# A minibinder against the Ignicoccus TRASH domain-containing protein

One lysine on the TRASH domain-containing protein from Ignicoccus pairs with two acidic side chains of the starting minibinder at once. Every structure and outcome here comes from computer prediction, with nothing measured in a lab.

Target sequence: MKKQRRKCMFCGRYFFEGQGIEITIGGEKFYFHSKKCALEFLKRLLEVLPPEVVLPAAQNLKRELEEAIEMKEKASTKKFGVK

Starting binder: GPPPEIVKVEIVVEPYFDDNGNKMVEMRTIVTISDGSEVIVIERYPYDEVMYRNALKIANGEEPEDTGKEDVLLLRLVKALALILASPAVKKLQ

The two are predicted to dock like this:
């Protein structure tokens, strides 16, 4: 029985498919030997995308982070309400 | 039409034994967008209690320990990527 080897698409290092990260986008598979390589790939993908496609995703993330910040502020505040 | 939205994030963490008897963990993340498209992330690693615990926290929507921050960052970037790829502007490039 043979394990398949895959080439990390970011750094070119070969690794066995029993470990690592696979990202599937639109049926196409992208393979990385480590989280750092997967993160660097995604970072560079954002760098090459035009602003009009990035902005909506950034706005969604902004709302998500604002909600998380609001929840942290409520958790750190004593509640005296009768609400 | 309306802008794409994430309608589901499904995260499954499963320990298993590989063909050589080594204990492993698989973490599968499926991000589903309102247009029906998906981005799928599969990570496999040798069993480690700290990594497994962090993966379970992430799957349950909890904040992981500091050692799990890269997994959280990866999840956030994958969600952003899924929205970008579903956008009308990107579809026009195809």
């Amino acid at each position: 029985m043979k394990k398949q080897r895959r080439k990390c698409m970011f750094c070119g290092r070969y690794f066995f498919e029993g470990q690592g990260i696979e990202i599937t986008i639109g049926g196409e598979k992208f393979y990385f030997h480590s989280k750092k390589c997967a993160l660097e790939f995604l970072k560079r993908l954002l760098e090459v995308l035009p602003p009009e496609v990035v902005l909506p995703a950034a706005q969604n993330l902004k709302r998500e982070l604002e909600e998380a910040i609001e929840m942290k502020e409520k958790a750190s505040t004593k509640k005296f309400g009768v609400k | 039409g309306p802008p794409p939205e994430i309608v589901k994030v499904e995260i499954v963490v499963e320990p298993y034994f590989d063909d050589n008897g080594n204990k492993m963990v698989e973490m599968r993340t499926i991000v589903t967008i309102s247009d029906g498209s998906e981005v799928i992330v599969i990570e496999r690693y040798p069993y480690d209690e700290v990594m497994y615990r962090n993966a379970l926290k992430i799957a349950n929507g909890e904040e992981p320990e500091d050692t799990g921050k890269e997994d959280v960052l990866l999840l956030r970037l994958v969600k952003a990527l899924a929205l970008i790829l579903a956008s009308p502007a990107v579809k026009k490039l195809q």

That lysine is target K35, and its partners are binder E43 and D71. The binder's third strand runs along target G20 to T24, while its second helix lies across the target's helices. Each variant is compared with the parent sequence, the best design up to that point. Residues belong to the binder unless marked as the target's.

## E43T and D71K

E43, in the third strand, and D71, in the second helix, both form salt bridges with target K35. Replacing them leaves predicted affinity about the same, and the parent stays. K71 still touches target K35, while the strand slides so that I42 hydrogen-bonds to target T24 instead of E22. The two bridges appear dispensable, at least in this shifted pose.

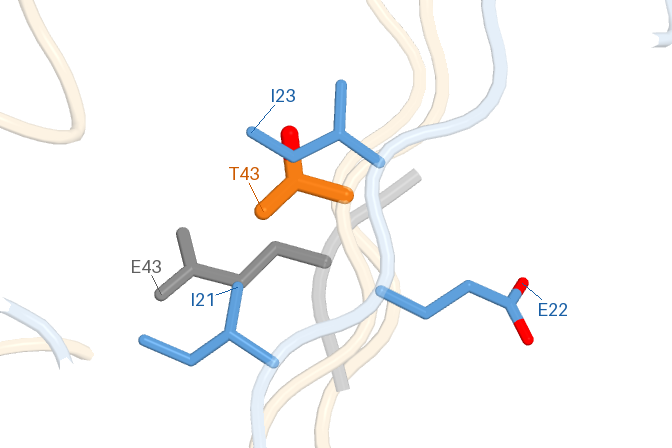
E43T beside target I21, E22 and I23, with the old side chain gray, the new one orange and target residues blue. The close-ups each come from a single predicted structure, whose polar contacts are dashed; only those that persist from model to model count as bonds in the text.

## E70L and L73V

Helix residues E70 and L73 both rest against target L39. This variant is expected to be a weaker binder and is dropped. It has no reliably modelled pose, so neither new contacts nor the responsible substitution can be identified.

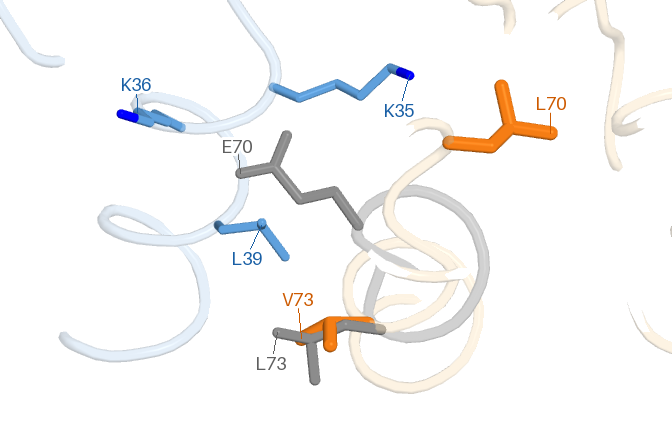
E70L and L73V overlaid on the parent's pose, near target K35, K36 and L39.

## S87H and P88Y

Late in the second helix, S87 grazes target V53 and P88 makes no lasting contact. Predicted affinity is far higher with these substitutions, and both carry forward. H87 meets target V53 and P56, and Y88 meets target P50 and V53. The rings probably cover a nonpolar patch that the smaller residues left open. The strand also slides into the register pairing I42 with target T24.

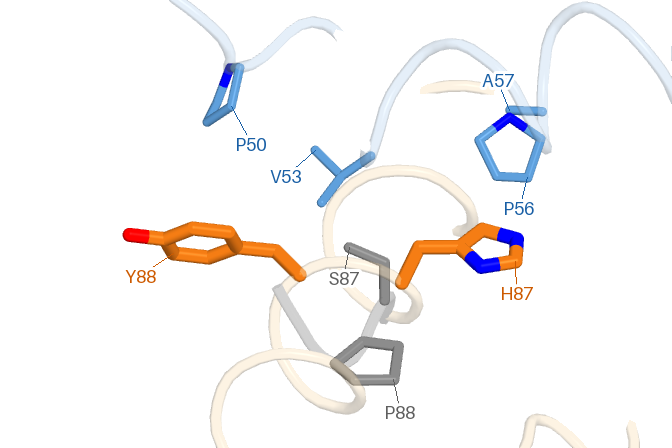
S87H and P88Y with target P50, V53, P56 and A57.

## E63L

E63 sits in a loop against target A68. Leucine makes little difference to predicted binding and is not kept. It reaches target I69 and K72 as well, but this added contact seems to count for little.

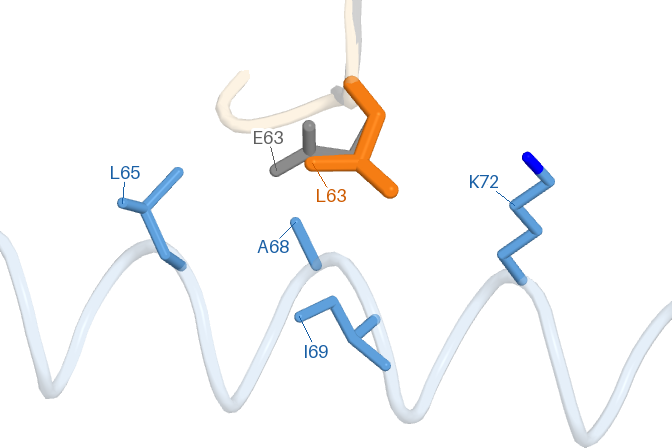
E63L with target L65, A68, I69 and K72.

## E43R and Y45F

In the current pose, E43 brushes target I21 to I23, and its strand neighbor Y45 brushes target G20 and I21. The pair of substitutions is predicted to diminish binding sharply and is discarded. Both new side chains make only faint contact, while D18 ends up near the like-charged target E17. Arginine may be unwelcome near target K35, but the contacts do not explain so large a loss.

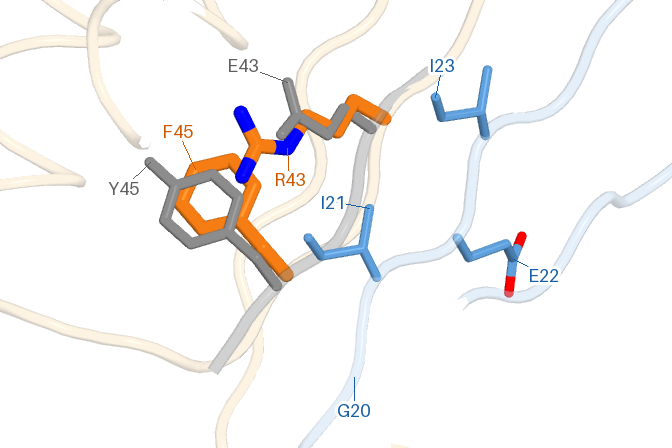
E43R and Y45F along target G20, I21, E22 and I23.

## V41M and L83K

Strand residue V41 lightly touches target I23 to I25, and helix residue L83 just reaches target A57. Predicted affinity is lower, so the parent stands. M41 settles against target I25, K83 has no stable partner, and L81 moves off target I25 toward target L42 and L46. Methionine may crowd L81, though the lysine could also be responsible.

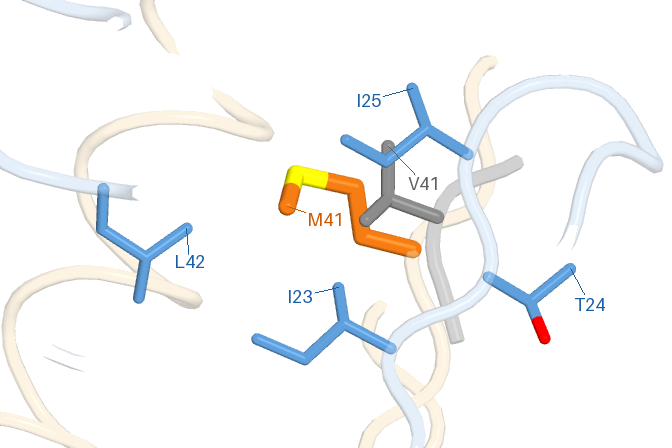
V41M with target I23, T24, I25 and L42.

## R44W and L83I

R44, in the third strand, holds target E22 through a backbone hydrogen bond and a salt bridge, while L83 skims target A57. The result is expected to be a weaker binder and is set aside. W44 lies against target G18, Q19 and E22, I83 contacts target A57, and the strand returns to its starting register. Losing the charge pair is a plausible cause, although neither substitution is tested alone.

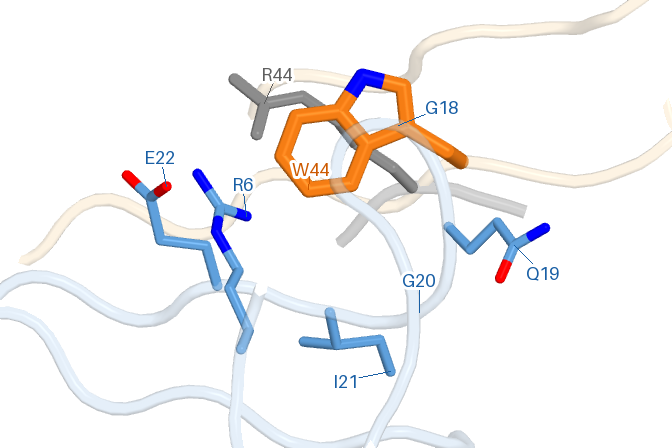
R44W with target R6 and G18 through E22.

## L81K

L81 extends from the second helix to target I25 and L45. Lysine here gives much lower predicted affinity, and leucine stays. No dependable pose emerges. The likely problem is burying a charge among hydrophobic side chains, where the target's strand meets its helix.

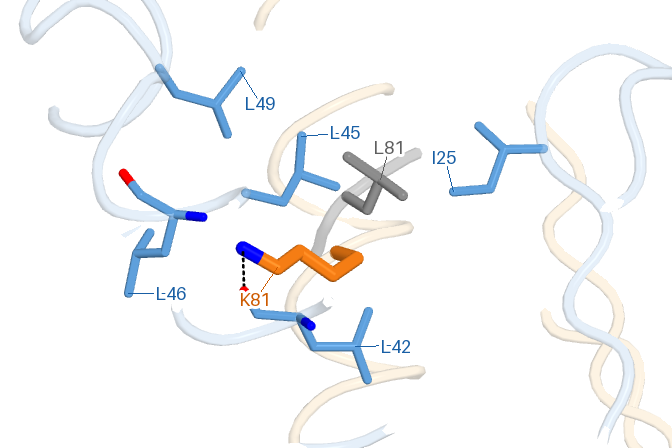
L81K with target I25, L42, L45, L46 and L49.

## L73E

L73 leans on target L39. Glutamate is predicted to boost binding and joins the parent sequence. E73 keeps that contact and adds a salt bridge to target K43. Its carbon stem can apparently stand in for leucine while its charged tip reaches the lysine.

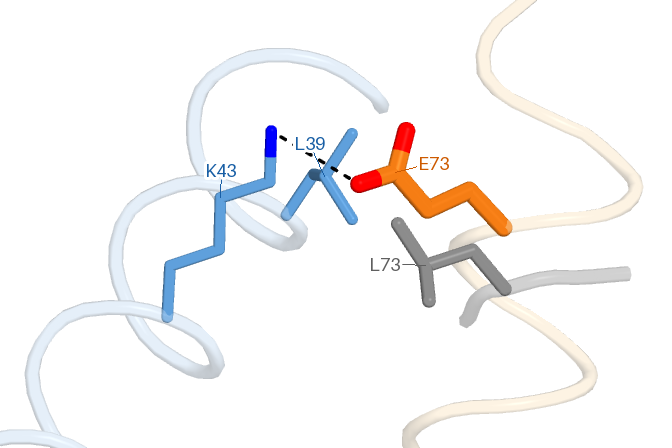
L73E with target L39 and K43.

## Y45S

Y45 makes only glancing contact with target G20 and I21. With serine, the design is expected to be a stronger binder, and the substitution is kept. S45 itself touches little, but E43 regains its salt bridge with target K35 and L77 reaches target K43. Removing the bulky ring may let neighboring residues fit more closely.

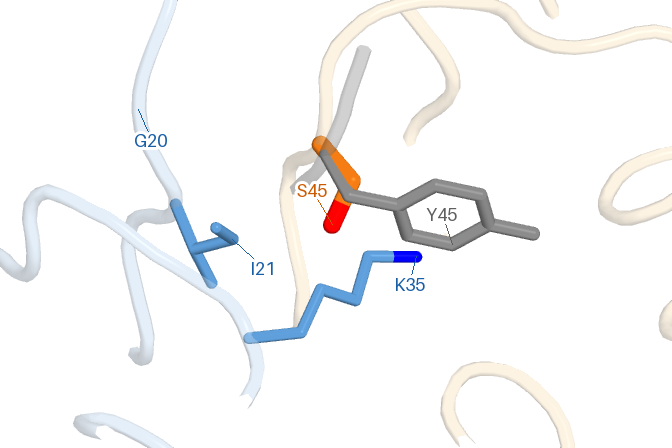
Y45S with target G20, I21 and K35.

## I42T

I42 meets target T24 through both side-chain contact and a backbone hydrogen bond. Predicted affinity holds steady with threonine, and the parent is retained. Only the hydrogen bond persists, suggesting that the backbone matters most here.

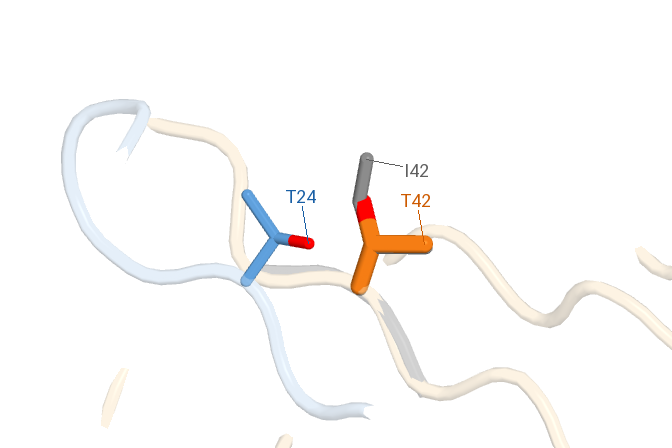
I42T beside target T24.

## I40L and H87M

I40 grazes target T24 and G26 from the strand, while H87 spans target P56, A57 and N60. Together the substitutions are predicted to diminish binding greatly, and neither is adopted. M87 retains only target P56, and L40 hydrogen-bonds to target T24 as the strand slips back to its starting register. Reduced helix coverage and the slip could both contribute.

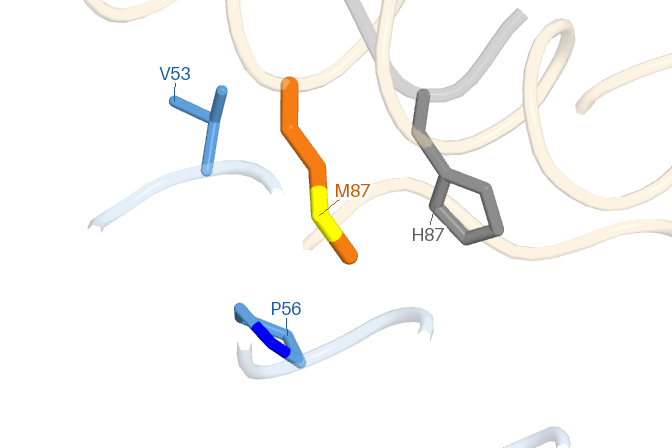
H87M with target V53 and P56.

## E43F

E43 now contacts target I23 and bridges to target K35. Phenylalanine is expected to bind about equally well and is not carried forward. Its ring lies against target I21 and I23, so nonpolar contact may make up for the lost charge pair.

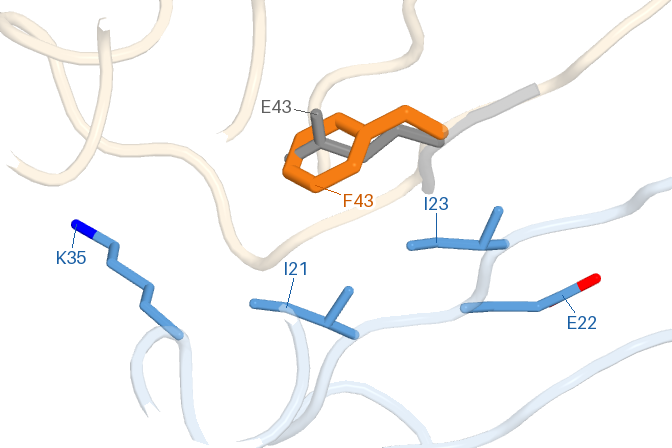
E43F with target I21, E22, I23 and K35.

## Y88K

Y88 covers target E52 and V53. Predicted affinity is far lower with lysine, so tyrosine remains. K88 finds no lasting contact despite the nearby glutamate, and the strand reverts to its starting register. This single substitution suggests that the ring helps anchor the whole pose.

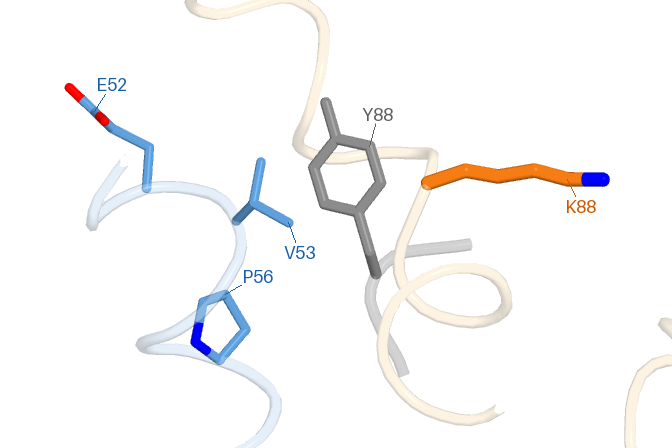
Y88K with target E52, V53 and P56.

## K91I

K91, near the end of the second helix, touches target P56. Isoleucine has no clear effect on predicted binding, leaving the parent in place. It keeps the same contact, which evidently needs no positive charge.

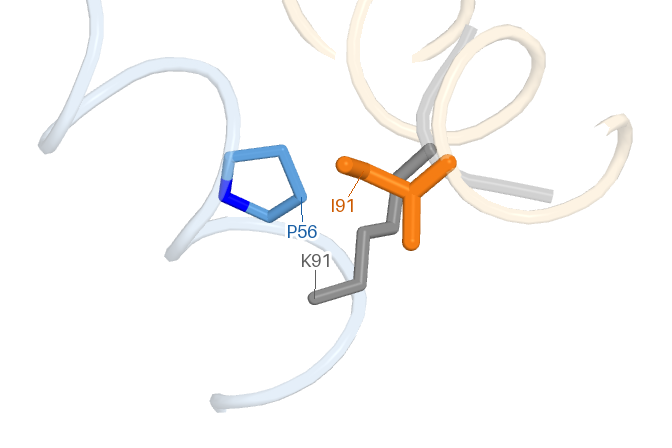
K91I beside target P56.

## L85M

Helix residue L85 sits just within reach of target I25 and V53. Predicted affinity is essentially unchanged, and methionine is not retained. M85 presses more closely on target I25 while E43 loses contact with target I23, perhaps an even trade.

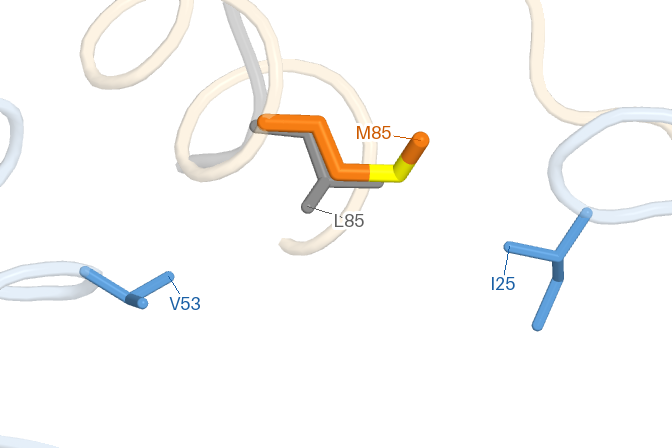
L85M with target I25 and V53.

## K91A

The parent's K91 rests against target P56. Trimming it to alanine yields similar predicted affinity, so lysine stays. Even A91 reaches the proline, suggesting that side-chain length matters little here.

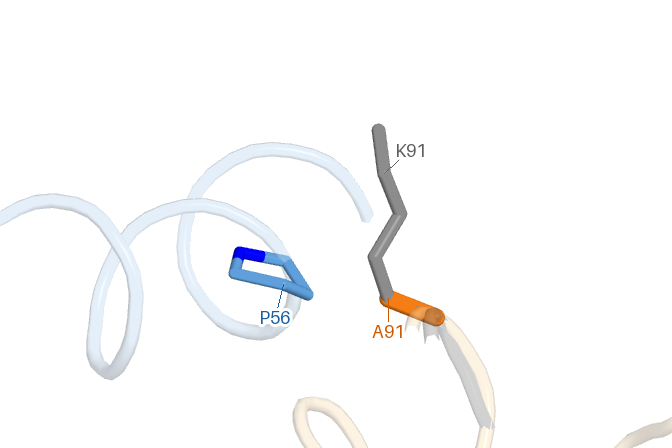
K91A beside target P56.

## The design with Y45S, L73E, S87H and P88Y

The best design overall carries these four substitutions. Its predicted affinity is far higher than the starting binder's, and its interface is modelled with confidence.

Final binder: GPPPEIVKVEIVVEPYFDDNGNKMVEMRTIVTISDGSEVIVIERSPYDEVMYRNALKIANGEEPEDTGKEDVELLRLVKALALILAHYAVKKLQ

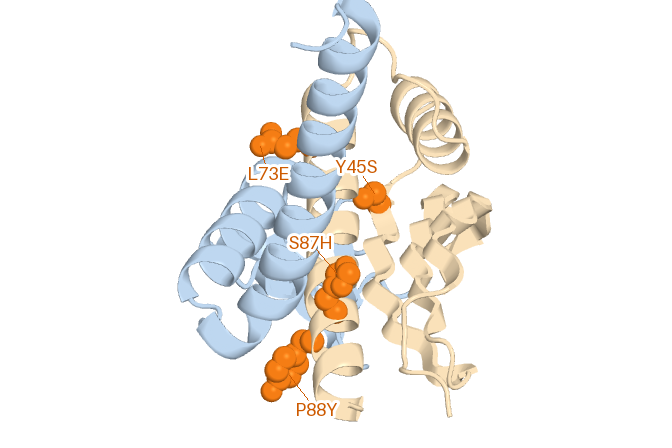
The whole final complex, with the target pale blue, the binder pale orange and the substituted side chains as orange spheres.

## What the predictions favor

Along the binder's helix, the predictions favor hydrophobic L81 against target I25 and L45, and rings at positions 87 and 88 over target V53 and P56. L74 and L77 contact the target helix around L39 and L42, though neither is varied. Position 73 does better with glutamate, which pairs with target K43.

Along the strand, the favored pose has backbone hydrogen bonds from I42 to target T24 and from R44 to target E22, with R44 also forming a salt bridge. That register is not sufficient by itself, since E43T with D71K adopts it without a predicted gain. Serine is preferred to tyrosine at position 45. Positions 42, 63, 85 and 91 tolerate the substitutions tried, and position 43 accepts either an acid facing target K35 or a ring against the target's isoleucines.

The clearest thing to avoid is lysine at position 81 or 88. E43R with Y45F and I40L with H87M also bring large predicted losses, although the cost cannot be assigned to either member of each pair.